# Mutating a nanobody against a bacterial EndoU nuclease domain

This site on a Lachnospiraceae EndoU nuclease domain-containing protein mixes two kinds of chemistry. Lysines, arginines and histidines lie beside a hydrophobic patch of strand residues, so a binder has to cover nonpolar surface without burying charges that lack a partner. No binding was measured; all structures and outcomes here came from a structure prediction model.

Target sequence: MQAQDFSPEGAGMSSGDLNWDKVVSKKGETRIDHVNRHSTPNPQRTTHGVFNGNPQDIINQAWKNKGNVVPIDDGMGGKIYNIPYKNAGYESGSINAGAKMDYITIIVVDGTNDVIAAFPSFGDYVK

Starting nanobody: QVQLQESGGGLVMTGGSLRLSCAVSGRTDDIAYMAWFRQAPGKEREFVSGMDWDDGTTYSADSVKDRFTISRDKTKNTVYLQMNSLKPEDTAVYYCAASEDYQVNGIPYEEIYDYWGQGTQVTVSS

Backbone model:
């Protein structure tokens, strides 16, 4: 029992591992296909972080080590976590191409660990 | 595969109205959500409004929810964005997007959209 230490987040409880297995399309796709888009550059976007390594491994490690990061409520049933992660990736989009990214943004369905999106970032991602 | 083509953009005065259209063609049976996004110069693409393709439930960004209305005509395979009370900050390229991803909480995130139109320019002048 540690109620006083874990009651007050207000932003939704998150314990345990991220859920990658939820099917999100009629074709049977899961969220991993979408995060793998951040394995390759996309200079046609203004912002597009590219992971310095395997996306799922990095995202899971960031999640495990998120500590007391307070998520942002997106107002549409999602929670946004901007998690420090040294050398997470780099910017491949057109506006700051090549800039080092030291955060992982993870977005989950509020009240669950179901991944909506995740990518390297500058730590200031908001909805 | 799905193809999307926007039309209806143009120059309009502050306070004016425009109606954007998005013609949807190809294999539409698997579409779960349709949405409009917009991108002003030097900014990231942002969510404007979206809808559940089957039941018509709509979702809109707070900044536009009192002024913009997404709708559809499934018999014409067309999605619309009615934009009223336009402001200079609404100036952007507007994109139609489609997703086969049926996670409703993903609707505001461009990462779930598999198909995109080429965009139509909306310019709101003083």
């Amino acid at each position: 029992m540690q109620a006083q230490d874990f009651s007050p987040e207000g932003a939704g409880m998150s314990s345990g591992d991220l859920n990658w297995d939820k099917v999100v399309s009629k074709k049977g796709e899961t969220r991993i296909d979408h995060v793998n888009r951040h394995s390759t550059p996309n200079p046609q976007r203004t912002t597009h972080g590219v992971f310095n390594g395997n996306p799922q491994d990095i995202i899971n490690q960031a999640w495990k080590n998120k500590g007391n990061v307070v998520p942002i409520d997106d107002g549409m049933g999602g929670k946004i976590y901007n998690i420090p992660y040294k050398n997470a990736g780099y910017e491949s989009g057109s506006i700051n191409a090549g800039a080092k990214m030291d955060y992982i943004t993870i977005i989950v369905v509020d009240g669950t660990n179901d991944v909506i999106a995740a990518f390297p970032s500058f730590g200031d991602y908001v909805k | 595969q799905v193809q999307l083509q926007e039309s209806g953009g143009g120059l309009v005065m502050t306070g004016g109205s425009l109606r954007l259209s998005c013609a949807v063609s190809g294999r539409t049976d698997d579409i779960a959500y349709m949405a409009w996004f917009r991108q002003a110069p030097g900014k990231e693409r942002e969510f404007v409004s979206g809808m559940d393709w089957d039941d018509g439930t709509t979702y809109s960004a707070d900044s536009v929810k009192d002024r913009f209305t997404i709708s559809r005509d499934k018999t014409k395979n067309t999605v619309y964005l009615q934009m009223n009370s336009l402001k200079p900050e609404d100036t952007a390229v507007y994109y139609c997007a489609a997703s086969e991803d049926y996670q409703v909480n993903g609707i505001p995130y461009e990462e779930i959209y598999d198909y995109w139109g080429q965009g139509t320019q909306v310019t709101v002048s003083s």

Numbering runs sequentially along each chain, not by an antibody scheme. CDR3 made most of the starting contacts. Each variant was built on, and compared with, the working design, meaning the best one up to that point.

## Q103→V + E111→Y

Predicted binding was sharply reduced. In CDR3, E111 had rested against target A117 and made backbone hydrogen bonds to target H34 and R37. Tyrosine lost these and lay against target H38 and F119 instead. At binder position 103, valine exchanged contact with target V109 for R31 and I116. The new packing may have been a poor substitute for polar anchoring, though either mutation could have been responsible.

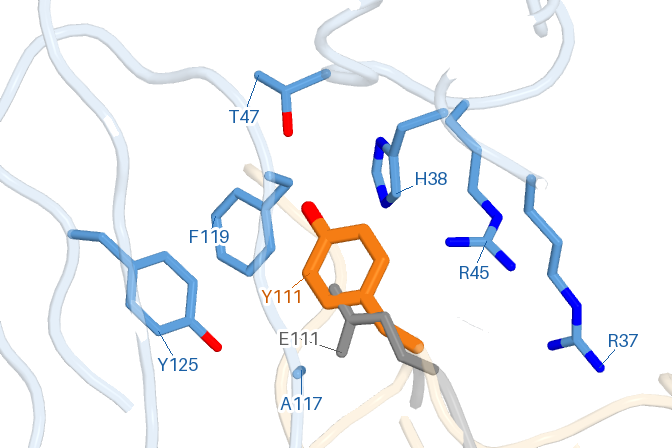
E111→Y near target R37, H38, A117 and F119, with the old side chain gray, the new one orange and target residues blue. Throughout, dashed lines are the polar contacts of just the one model drawn; the text goes by what most predictions agree on, which may be fewer bonds.

## Q103→D + G106→V

Computed binding went down, although both CDR3 residues gained interactions. D103 left target V109 to form salt bridges with target K22 and R31, and V106 settled against target I116. Binder N105, however, lost its hydrogen bond to the backbone of target M76. The cost of desolvating a carboxylate, or of restricting a flexible glycine position, may have outweighed the gains.

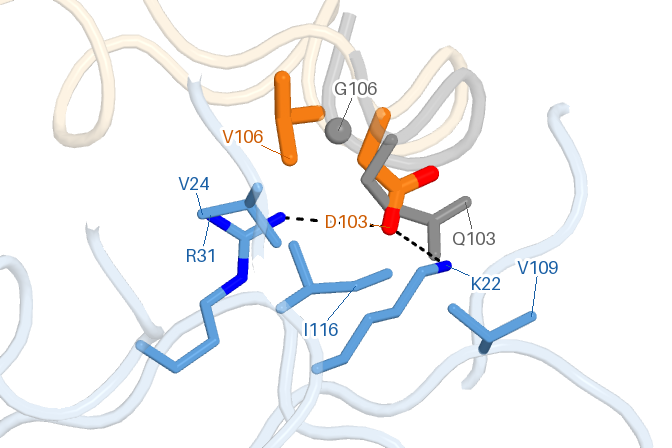
Q103→D + G106→V with target K22, R31, V109 and I116.

## Y102→N + Y109→R

This variant was predicted to bind far worse. In CDR3, Y109 had hydrogen-bonded to target D74 while nestled among target I107, I116, Y125 and K127. Arginine formed a salt bridge with that aspartate but, of the other neighbours, kept only I116. Binder N102 retained the backbone hydrogen bond to target V24 without the tyrosine's packing along that loop. A new charge pair apparently could not offset so much lost contact.

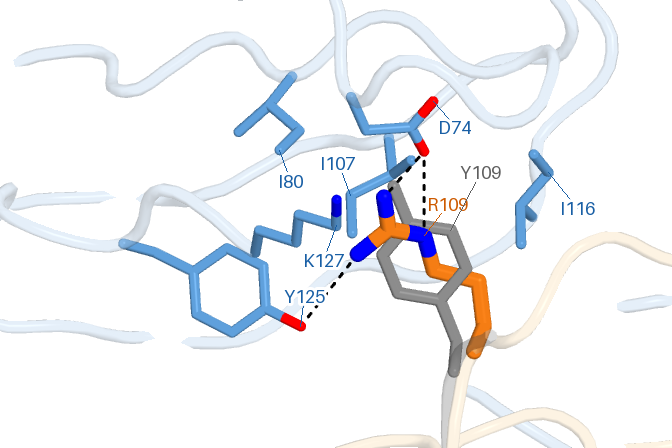
Y109→R among target D74, I107, I116, Y125 and K127.

## Y102→N + Y109→H

Predicted affinity increased, and this variant became the working design. Binder H109 hydrogen-bonded to target D74 and Y125 and fitted against target I80, I107 and K127, while binder N102 held on to target V24. Elsewhere, binder I31 and D54 engaged target K26.

Only position 109 distinguished this variant from the preceding one, so histidine was clearly preferred to arginine. A compact ring with polar atoms probably suits this partly hydrophobic pocket. The effect of Y102→N alone was not established.

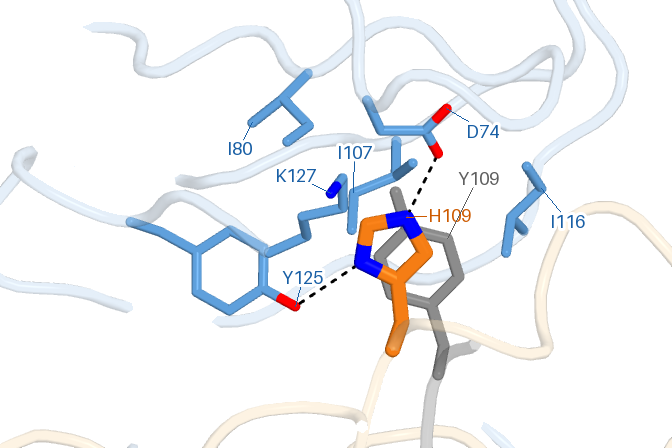
Y109→H among target D74, I80, I107, Y125 and K127.

## P108→W + Y113→N

These CDR3 mutations were predicted to destabilize the complex. Tryptophan kept the proline's contact with target M76 and added a hydrogen bond to target D74, but lost target K127. Binder position 113 only grazed the target before and after. Farther away, binder D101 lost its hydrogen bond to target H34, which suggests that the loop shifted, perhaps for want of the proline's rigidity.

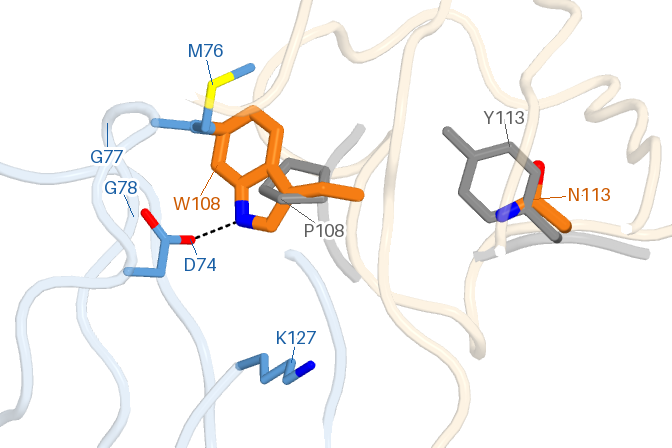
P108→W + Y113→N, with target D74, M76 and K127 drawn.

## H109→M + E111→T

Computed binding fell steeply. Methionine made nonpolar contact with target I107 and I116 but reproduced neither of the histidine's hydrogen bonds. In the working design, binder E111 had hydrogen-bonded to target H38 and lain against target A117 and F119; the shorter threonine hardly reached this surface. Both positions thus lost polar anchors, and either loss could have driven the result.

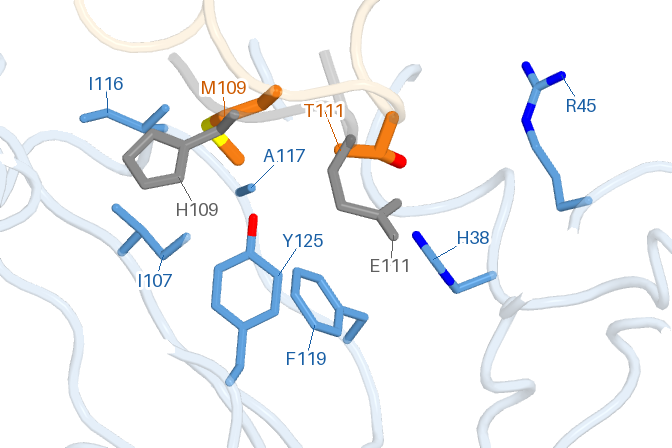
H109→M + E111→T with target H38, I107, I116, A117 and F119.

## E100→D + D114→E

Predicted binding was improved, and both CDR3 mutations were carried forward. Shortening binder residue 100 moved its salt bridge from target K27 to target R37, although it stayed near the like charge of target E29. The lengthened binder residue 114 kept its own bridge to target R37. With net charge unchanged, the benefit plausibly came from placement, as two carboxylates now converged on one arginine.

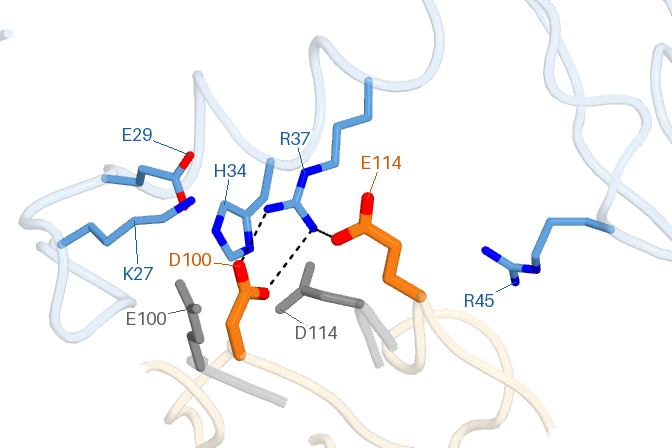
E100→D + D114→E with target K27, E29, R37 and R45.

## D30→I + D54→Y

Predicted affinity decreased. In CDR1, isoleucine leaned on target K27 as the aspartate had. In CDR2, tyrosine gave up the salt bridge to target K26 and found no lasting contact in return. The backbone hydrogen bond from binder I31 to the same lysine also disappeared, so leaving that residue without its partners was a likely cost.

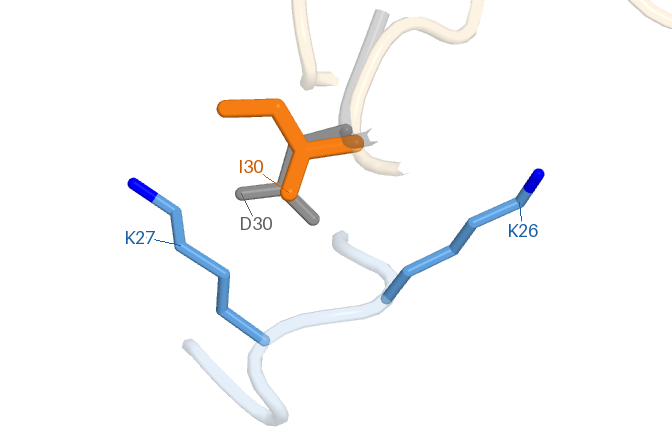
D30→I beside target K26 and K27.

## D101→G + G106→V

The pair was predicted to destabilize the complex strongly. In CDR3, D101 had formed a salt bridge with target R31 and a hydrogen bond with target H34, and glycine supplied neither. Its neighbour D100 also lost the bridge to target R37, while binder V106 merely brushed target R31 and I116. Losing the acidic grip on the target helix is a reasonable explanation, though moving a glycine could also have altered the loop.

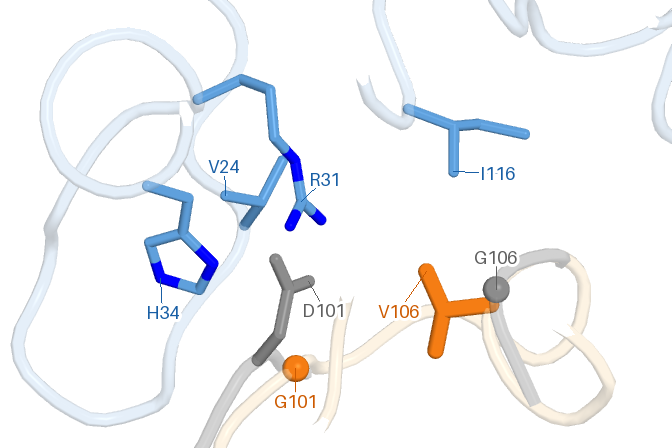
D101→G + G106→V with target V24, R31, H34 and I116.

## D100→Y + Y113→L

A large drop in predicted affinity followed. Binder Y100 lost the salt bridge to target R37 and only skimmed target V24, S25 and E29. Binder Y113 had by now acquired a backbone hydrogen bond to target R45, which leucine did not keep. Binder D101 and N105 shed contacts too. Any relief from repulsion by target E29 seems to have been small beside these losses.

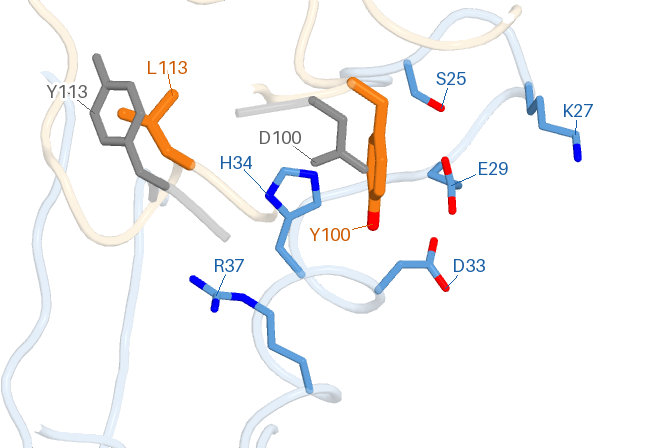
D100→Y + Y113→L, with target S25, E29, H34 and R37 drawn.

## I31→L + D100→G

Predicted binding was reduced. In CDR1, leucine preserved the backbone hydrogen bond to target K26, as might be expected of a conservative exchange. Glycine at binder position 100 removed the salt bridge to target R37 and left only glancing contacts. The missing carboxylate is the likelier cause, although it was not tested alone.

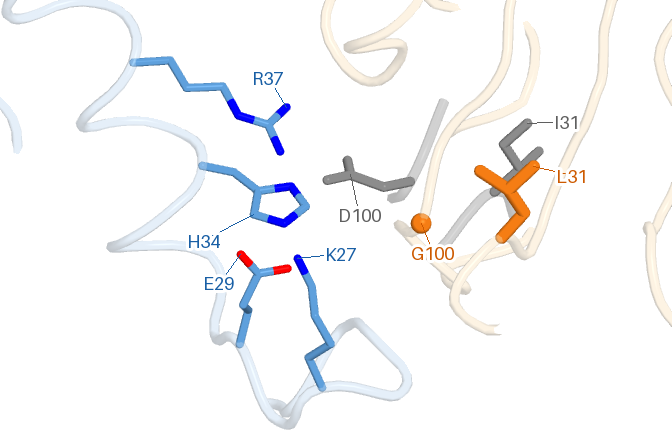
I31→L + D100→G, with target K27, E29, H34 and R37 drawn.

## Q103→Y + N105→Y

Computed binding went up, and both tyrosines joined the working design. Binder Q103 had been making only marginal contact, whereas Y103 lay against target K22, V109 and I116 and hydrogen-bonded to target D114. Binder Y105 gave up the asparagine's hydrogen bonds to the backbone of target M76 and G77, but covered target G77, V109 and I116. Binder E111 also gained contacts with target R45 and Y125.

The two rings probably buried the hydrophobic patch more fully, with hydroxyl groups compatible with its polar edge. Their separate contributions remained unknown.

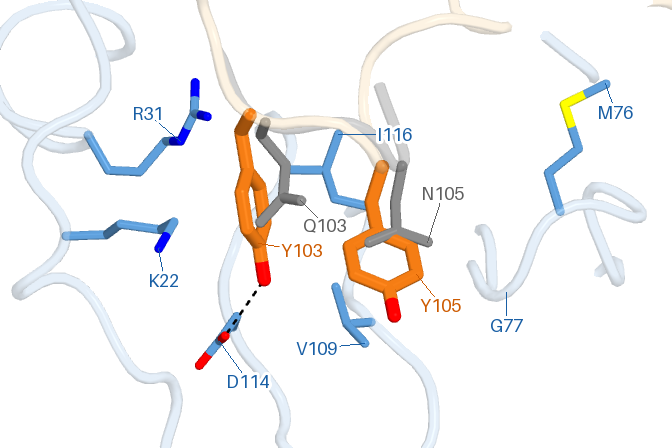
Q103→Y + N105→Y with target K22, G77, V109, D114 and I116.

## I31→M + D101→N

Predicted affinity decreased greatly. Asparagine is close to aspartate in size but uncharged, and binder N101 lost the interactions with target R31 and H34, touching target S25 instead. Binder M31 lost the backbone hydrogen bond to target K26. The salt bridges from binder D54 and D100 went as well. Together with the glycine variant, this suggested that charge matters at position 101, though both variants carried a second mutation.

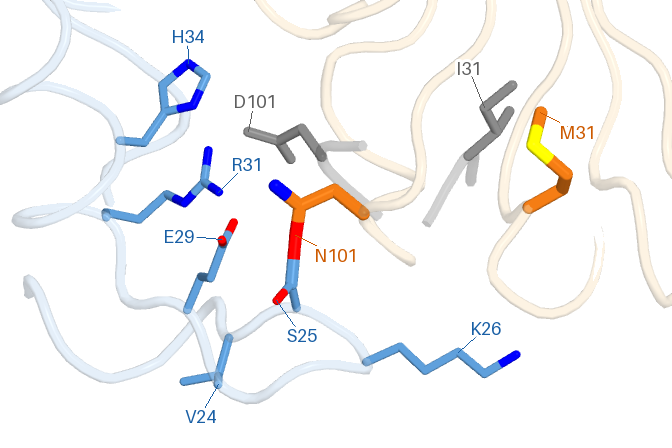
I31→M + D101→N with target S25, K26, R31 and H34.

## D30→S + Y105→P

The nanobody was predicted to bind worse. Proline still touched target V109 and I116 but no longer reached target G77, and nearby binder Y103 lost its hold on target D114. In CDR1, serine dropped the contact with target K27. Proline's small ring and constrained backbone may have repositioned this stretch of CDR3.

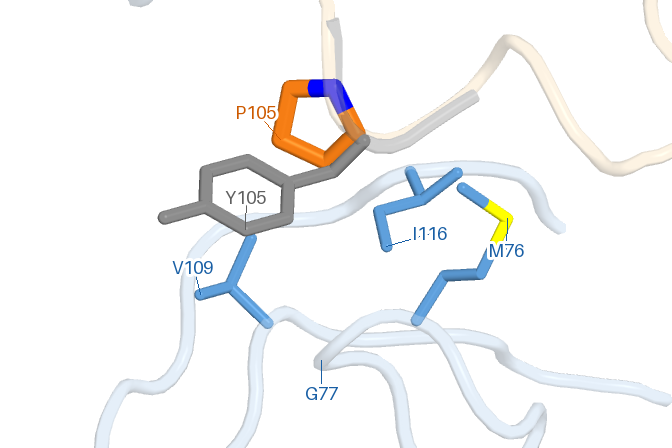
Y105→P near target M76, G77, V109 and I116.

## D100→T + E114→D

Computed binding went down sharply, so the working design was kept. Binder T100 lost the salt bridge to target R37. Binder E114 had been bridging both target R37 and R45, but the shorter aspartate reached only the former. Hydrogen bonds from binder D101 and E111 were also lost, consistent with a wider loosening of the polar network.

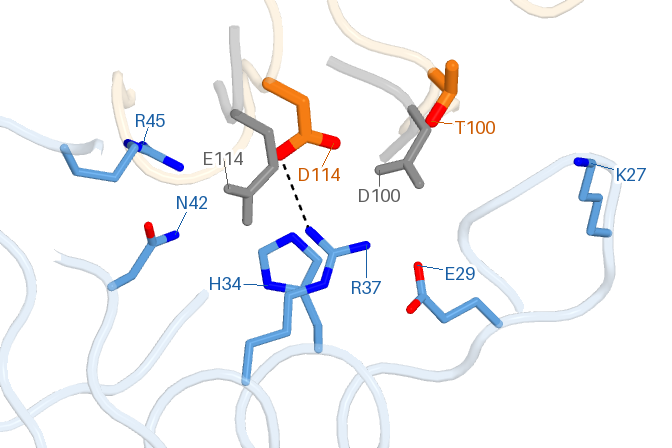
D100→T + E114→D with target E29, H34, R37 and R45.

## E100→D + Y102→N + Q103→Y + N105→Y + Y109→H + D114→E

The best design overall carried these six CDR3 mutations. It was predicted to bind far better than the starting nanobody, and its interface was modelled with confidence.

Final nanobody: QVQLQESGGGLVMTGGSLRLSCAVSGRTDDIAYMAWFRQAPGKEREFVSGMDWDDGTTYSADSVKDRFTISRDKTKNTVYLQMNSLKPEDTAVYYCAASDDNYVYGIPHEEIYEYWGQGTQVTVSS

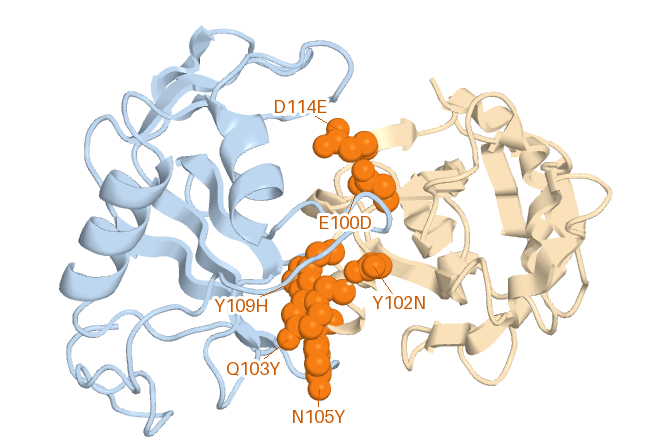
The final complex, with the target pale blue, the binder pale orange and side chains that differ from the start as orange spheres.

## What the predictions favored

Because mutations came in pairs, most single-position preferences are inferences. The predictions favored an acidic CDR3 facing the target's arginines and histidines: binder D101 against target R31 and H34, binder D100 against target R37, binder E111 against target H38, and a glutamate at binder position 114 long enough to reach target R37 and R45. Binder D54 and the I31 backbone added support at target K26.

On the more hydrophobic surface, they favored rings able to hydrogen-bond. Tyrosines at binder positions 103 and 105 covered target V109 and I116, and histidine at binder position 109 linked target D74 and Y125.

The changes to avoid, by these predictions, were removing the interface acids, placing arginine or methionine at binder position 109, and risking the loop's shape with proline at 105, valine at 106 or tryptophan at 108. An added salt bridge did not by itself ensure better predicted binding; the favored design combined paired charges with close packing.